# Designing a minibinder against nitrogen regulatory protein P-II

The surface in question is a patch of nitrogen regulatory protein P-II from Pseudomonadota, made up of a helix, a β-strand and the loop between them.

Target sequence: MTTPATKISIVAERFLLPQIERVLEAERVSGYSIFPGGGKGAHGIHPVDGASLVREFSIVKLEAVILDRPAAERIAEALARESFQRHSGIVWLESVEVVRAEKF

Starting minibinder: HDDDDAPPKRLVFAFVGGHTLRIVVRRGRATATVDGRPLPITATTLRAAVRRALRRLFPDDPDFAFDLDLALPN

Computed backbone of the complex, before any changes:
């Protein structure tokens, strides 16, 4: 059996991770996956004085499957408005079907 | 057939360079707004739509976009 759901995907600089997690948890998201990333052109690089460089604080990607589409939309809007105010972050939603629907 | 219903849409919110970008892809068509105003783009996939929207917003800074090939679905 499959159940319709919404997959939320978030790519952001790693230092934003605690704030992203708080937004997810406020909407009672029960589980999410975190994928560490390193990327070309990571825009979190700002050598305040050239002391640190460059590729270690890389991008992270988070994914979660959320049954409540309105909750997923609230999360996406909150992240876009509150967590990604000055720097790069992207969040997107996709309609998916999940096979393991018992949890939902 | 995929046009009879209100099919699920792919939705992107991005906050980039002080702008809020909203992209919806539905039935192979993309629509985009920036800070609530329409941004004309031609795209059929989410990746293409985001890429083109960012290029329109930041034509002088292509590195401003993330490495979207790794992050976004088609």
């Amino acid at each position: 059996m499959t159940t319709p759901a919404t997959k939320i995907s978030i790519v952001a600089e790693r230092f934003l991770l605690p704030q992203i997690e708080r937004v997810l948890e406020a909407e009672r998201v029960s589980g999410y996956s975190i994928f560490p990333g390193g990327g070309k052109g990571a825009h979190g690089i700002h050598p305040v004085d050239g002391a640190s460089l460059v590729r270690e604080f890389s991008i992270v990607k988070l994914e979660a499957v959320i049954l409540d589409r309105p909750a997923a939309e609230r999360i996406a809007e909150a992240l876009a408005r509150e967590s990604f105010q000055r720097h790069s972050g992207i969040v997107w939603l996709e309609s998916v079907e999940v096979v393991r629907a018992e949890k939902f | 057939h995929d046009d009879d219903d209100a099919p699920p849409k792919r939705l992107v919110f991005a906050f980039v360079g002080g702008h809020t970008l909203r992209i919806v892809v539905r039935r192979g068509r993309a629509t985009a707004t920036v800070d609530g105003r329409p941004l004309p783009i031609t795209a059929t996939t989410l990746r293409a739509a985001v890429r083109r929207a960012l290029r329109r917003l930041f034509p002088d800074d292509p590195d401003f976009a993330f490495d979207l090939d790794l992050a976004l679905p088609n």

Every structure and outcome here is computed, with no binding measurements involved. Each variant is compared with the parent sequence, meaning the best design so far. Initially that is the starting minibinder, which the modelling cannot place reliably on the target.

## Phe64→His, Phe66→Tyr and Ala71→Tyr

The predicted binding outcome for these substitutions is a wash. The binder's Tyr71 rests against target Val11, but its His64 and Tyr66 find no lasting partner. The parent sequence stays.

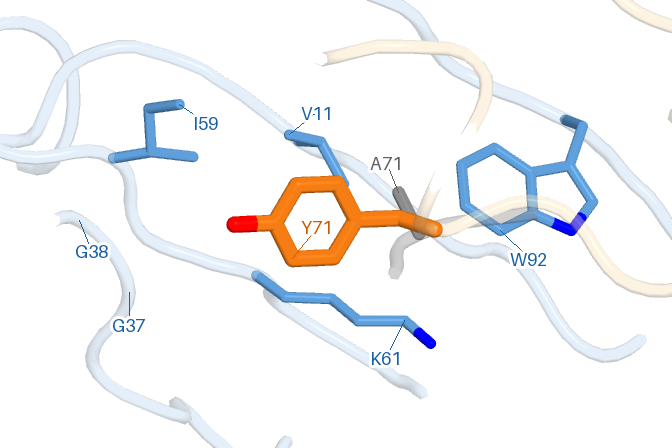
Ala71→Tyr near target Val11, Ile59 and Lys61, with the old side chain gray, the new one orange and target residues blue. Only one of the repeated predictions is pictured each time, with dashes for its possible hydrogen bonds; the description keeps to bonds found in a majority of the models.

## Ala14→Lys, Gly18→Met and Pro73→Ile

If we introduce these, we see looser predicted binding and discard them. Neither design docks convincingly, so contacts cannot tell us why.

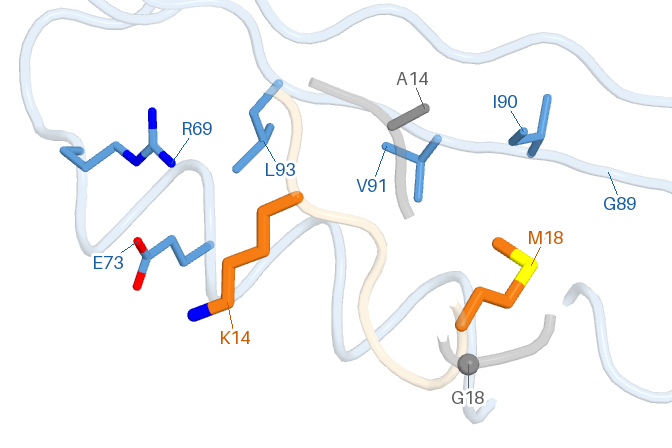
Ala14→Lys and Gly18→Met with target Gly89, Ile90 and Val91, the old binder overlaid on the new pose.

## Lys9→Asp and Arg10→Ile

The outcome of this pair for modelled target engagement is an improvement. The binder now settles into place: its Asp9 hydrogen-bonds backbone to backbone with target Ser95, and its Ile10 brushes target Trp92, Leu93 and Glu94. Isoleucine favors β-structure, which may help strand pairing, though either substitution could be responsible. This becomes the parent sequence.

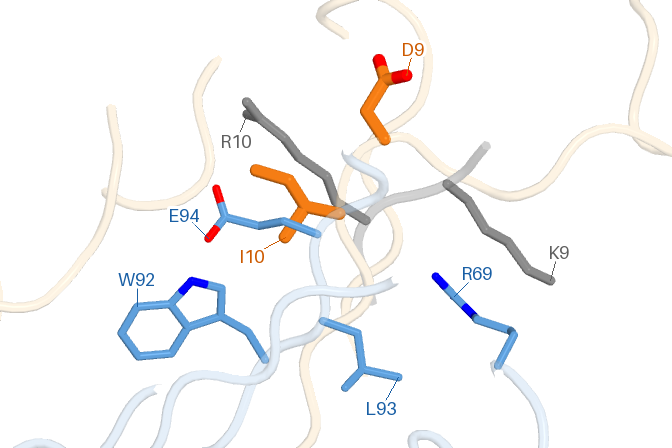
Lys9→Asp and Arg10→Ile beside target Trp92, Leu93 and Glu94.

## Phe64→Asn and Ala71→Ser

Against the target, this form is predicted to perform on a par with the parent sequence, which we keep. Binder residue 71 trades packing on target Val11 for a backbone hydrogen bond to target Lys61, perhaps an even exchange. Binder residue 64 has no stable contact either way.

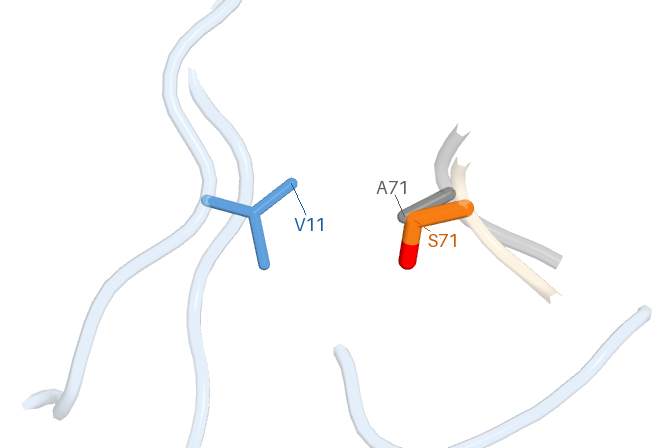
Ala71→Ser beside target Val11.

## Asp9→Ser, Ala65→Glu and Leu72→Tyr

The computed binding outcome here is a loss, so none is kept. The binder's Ser9 preserves the backbone bond to target Ser95, and its residue 65 remains unengaged. Binder Leu72 lies against target Trp92, whereas tyrosine only grazes target Lys61, making that lost hydrophobic contact the likeliest cause.

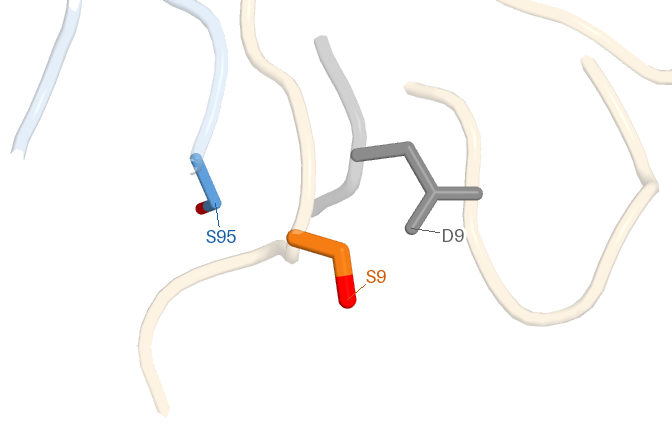
Asp9→Ser beside target Ser95.

## Ala14→Asn and Phe15→His

With these two, we see looser predicted binding and keep the parent sequence. Binder Ala14 packs against target Ile90, while the polar asparagine merely skims target Gly89. Binder His15 retains phenylalanine's contact with target Phe84 and Gln85, but hydrogen-bonds to the Gln85 backbone instead of pairing with Gly89. The binder's Leu11 and Val12 also lose packing, suggesting a poorly seated strand despite some new contacts elsewhere.

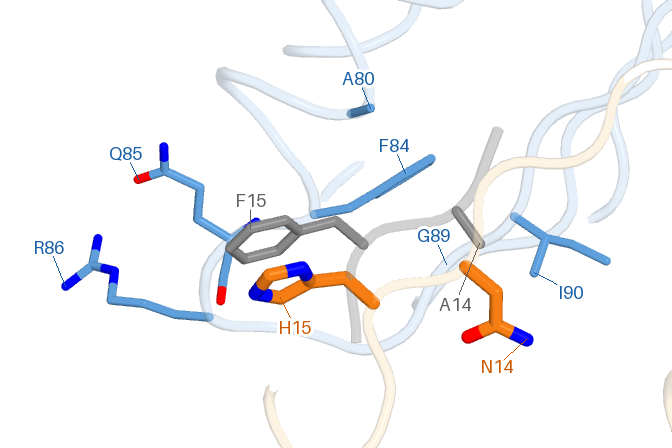
Phe15→His and Ala14→Asn near target Phe84, Gln85, Gly89 and Ile90.

## Phe15→Asn, Val16→Gln and Asp63→His

The outcome for predicted engagement is a loss, and the variant is dropped. Binder Asn15 holds on to target Gly89 and Phe84 and adds a hydrogen bond to the Ala80 backbone, but stops packing against Gln85. A small amide probably covers this loop less well than a ring. Binder residues 16 and 63 make little contact before or after.

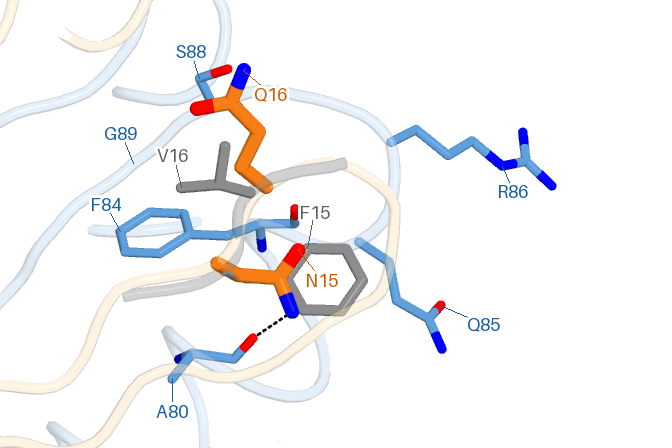
Phe15→Asn and Val16→Gln near target Ala80, Phe84, Gln85 and Ser88.

## Asp9→Tyr, Asp63→Tyr and Phe64→Ser

This form performs worse than the parent sequence in the modelling and is set aside. It has no dependable placement. Of the replaced binder residues, only Asp9 has a firm contact, with target Ser95, but the cause remains unclear.

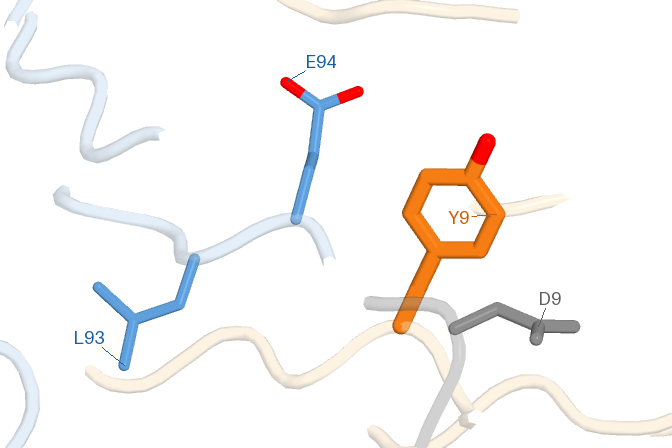
Asp9→Tyr near target Leu93 and Glu94, the variant overlaid on the earlier pose.

## Asp9→Pro, Phe13→Leu and Thr20→Arg

The predicted binding outcome for this trio is a large gain. The pose shifts, and binder residue 9 swaps its bond to target Ser95 for a backbone hydrogen bond to target Arg69. Binder Leu13 keeps phenylalanine's backbone pairing with target Val91 and its packing on Ala76 and Ala80, while exchanging side-chain contact with Val91 for Glu77.

Where binder Thr20 has no steady partner, the longer arginine reaches the backbone of target Ala80 and Phe84, plausibly using carbonyls exposed at the helix end. The binder's Pro8 also settles against target Arg69, and its Arg22 forms a salt bridge with target Glu77. A better fit along the helix may explain the gain, and all three substitutions enter the parent sequence.

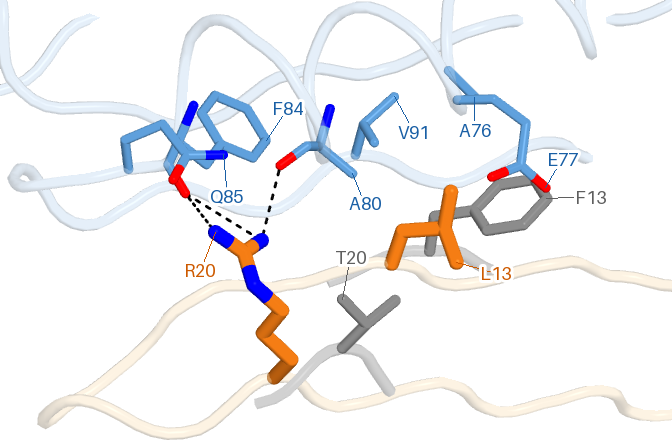
Phe13→Leu and Thr20→Arg beside target Ala76, Glu77, Ala80, Phe84 and Val91.

## Ile10→Arg, Leu13→Phe and Arg20→Thr

If we introduce these reversions, we see much looser predicted binding, in a different pose. Binder Arg10 gains a salt bridge with target Glu94, but Thr20 loses arginine's hydrogen bonds. Binder Phe13 leaves the helix, packing on target Leu93 and pairing with Trp92 instead of Val91. Evidently Pro9 alone cannot sustain the earlier gain, and we keep the parent sequence.

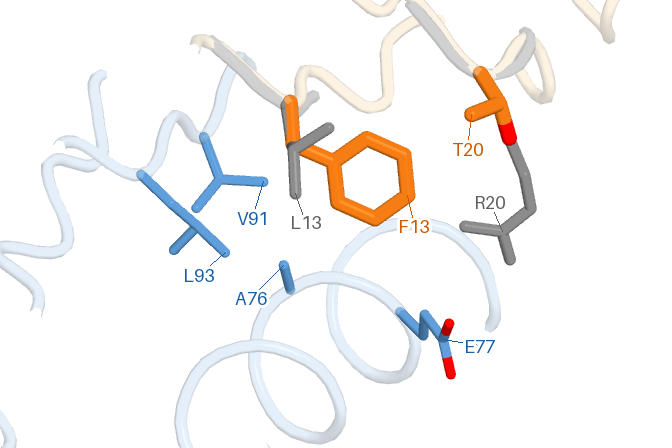
Leu13→Phe and Arg20→Thr with target Ala76, Glu77, Val91 and Leu93, the old binder overlaid on the new pose.

## Leu13→Ala and Asp67→Tyr

The outcome for computed engagement is a large loss, so neither is retained. Binder Ala13 still pairs with target Val91, but its methyl group seems too short to reach Ala76, Glu77 and Ala80. The pose shifts, and binder residue 67 goes from grazing target His43 to packing on Ile59.

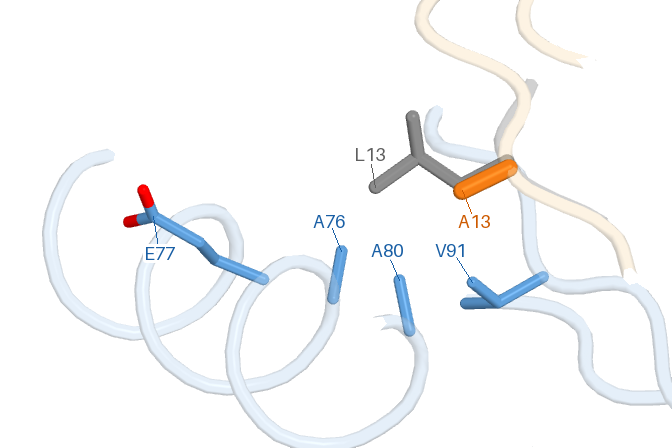
Leu13→Ala beside target Ala76, Glu77, Ala80 and Val91.

## Ala14→Gln, Arg20→Ser and Leu70→Phe

This form is predicted to perform far worse than the parent sequence, which stands. No reliable pose emerges. Binder glutamine may suit target Ile90 less well than alanine, and serine lacks arginine's reach toward target Ala80 and Phe84. The replaced binder Leu70 only brushes target Gly41.

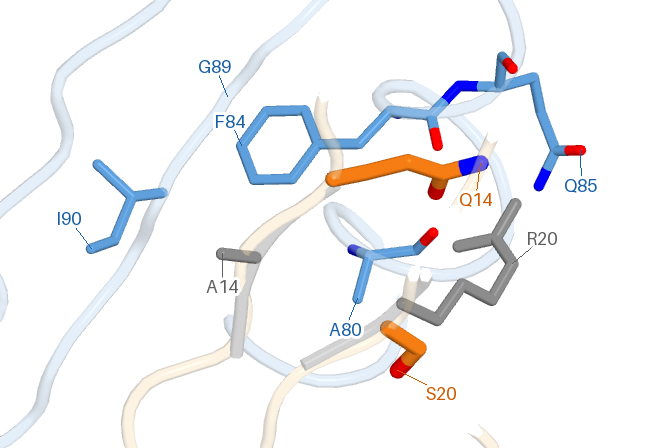
Ala14→Gln and Arg20→Ser near target Ala80, Phe84 and Ile90, the variant overlaid on the earlier pose.

## Pro9→Asp, Phe15→Asn and Leu70→Arg

The modelled binding outcome is a large loss, and we discard the variant. Binder Asn15 adds hydrogen bonds to the backbone of target Ala80 and Phe84 but gives up packing on Gln85 and Arg86. In the shifted pose, binder Arg20 loses target Ala80, binder Pro8 and Asp9 let go of target Arg69, and binder Arg70 finds no steady partner. The new polar contacts apparently cannot compensate.

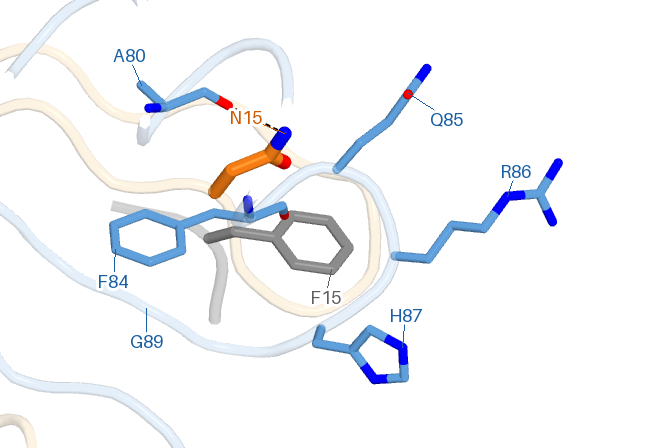
Phe15→Asn beside target Ala80, Phe84, Gln85 and Arg86.

## Leu11→Lys, Phe15→Leu and Ala71→His

With these three, we see much looser predicted binding and keep none. Binder Lys11 loses leucine's packing and backbone pairing with target Leu93. Binder Leu15 abandons the target loop and Gly89 for Ile90, so hydrophobicity alone may not suffice there. Binder His71 still meets target Val11 but loses the backbone bond to Lys61.

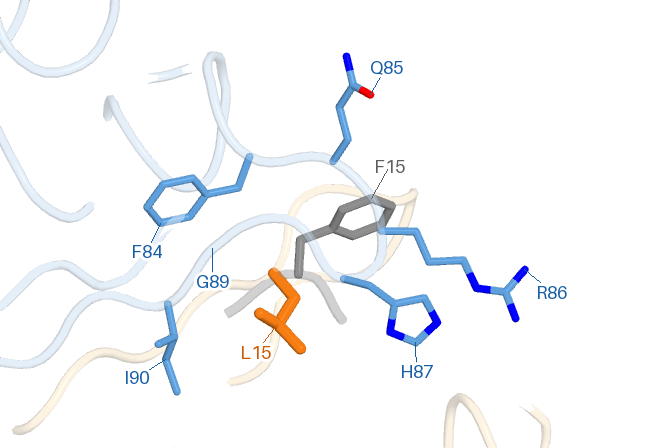
Phe15→Leu near target Phe84, Gln85, Arg86 and Ile90.

## Leu11→Asn, Phe15→Trp and Asp63→Gln

The outcome for predicted engagement is a large loss, leaving the parent sequence in place. Binder Trp15 leaves the loop to pair with target Val91 and pack on Ala76, Ala80, Val91 and Leu93, roughly the parent's Leu13 site, suggesting the strand has slipped. Binder Asn11 only grazes target Leu93 and Glu94, both binder prolines at 8 and 9 lose target Arg69, and binder residue 63 stays unengaged.

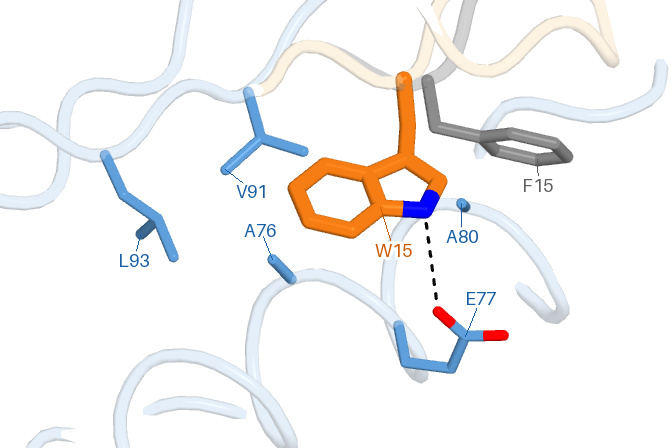
Phe15→Trp with target Ala76, Ala80, Val91 and Leu93, the old binder overlaid on the new pose.

## Val12→Ala, Asp69→Val and Ala71→Leu

Against the target, this form is predicted to perform better than the parent sequence, and it is adopted. Binder Ala12 keeps valine's contact with target Trp92 but releases Ile90, while binder Leu68 now packs on target Ile90 and Val11. The smaller side chain may make room for the binder's helix. Binder Leu71 stays on target Val11 without alanine's backbone bond to Lys61, and binder residue 69 has no steady contact either way.

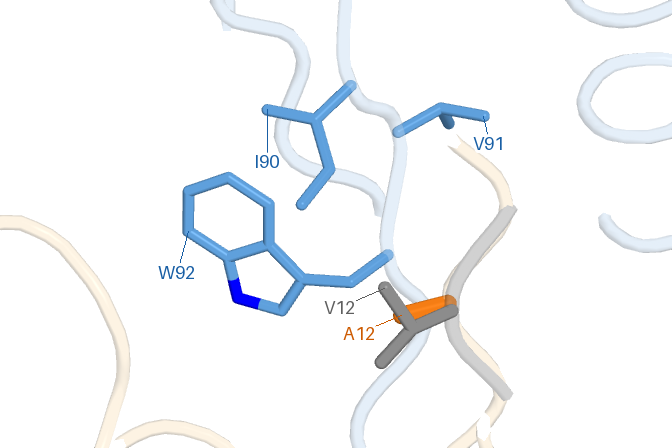
Val12→Ala beside target Ile90, Val91 and Trp92.

## The resulting design

That last variant is the best overall, with a confidently modelled interface and far better predicted binding than the start. It carries Lys9→Pro, Arg10→Ile, Val12→Ala, Phe13→Leu, Thr20→Arg, Asp69→Val and Ala71→Leu.

Final sequence: HDDDDAPPPILALAFVGGHRLRIVVRRGRATATVDGRPLPITATTLRAAVRRALRRLFPDDPDFAFDLVLLLPN

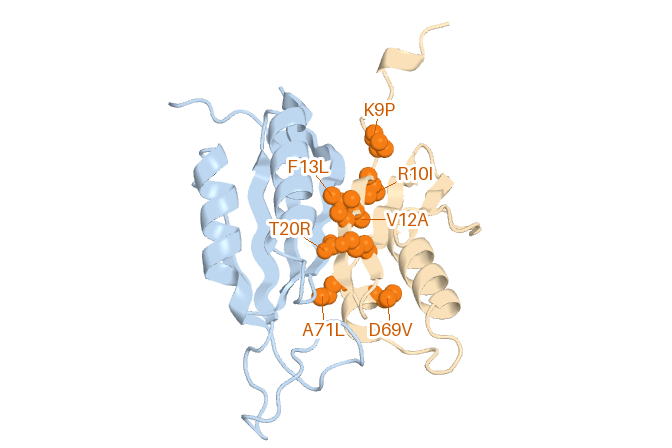
The final complex, with the target pale blue, the binder pale orange and side chains that differ from the start as orange spheres.

## What this target wants from a binder

Because substitutions come in groups, individual preferences are inferences. The predictions favor a strand whose Leu11, Leu13 and Phe15 pair with the backbones of target Leu93, Val91 and Gly89, respectively. Binder position 11 suits a hydrophobic side chain, 13 a leucine reaching the target helix, and 15 a phenylalanine covering the target's Phe84–His87 loop.

Along the helix, they favor binder Pro8 and Pro9 at target Arg69, a long hydrogen-bond donor such as binder Arg20 at the Ala80 and Phe84 backbone, and binder Arg22 opposite target Glu77. The target's hydrophobic Val11, Ile90 and Trp92 are best covered by small residues at binder positions 12 and 14, backed by leucines at 46, 68, 71 and 72.

The predictions argue against polar side chains at binder positions 11 and 14, alanine at 13, shortening Arg20 and replacing Phe15. Be wary, too, of gaining a hydrogen bond or salt bridge at the cost of packing or strand register.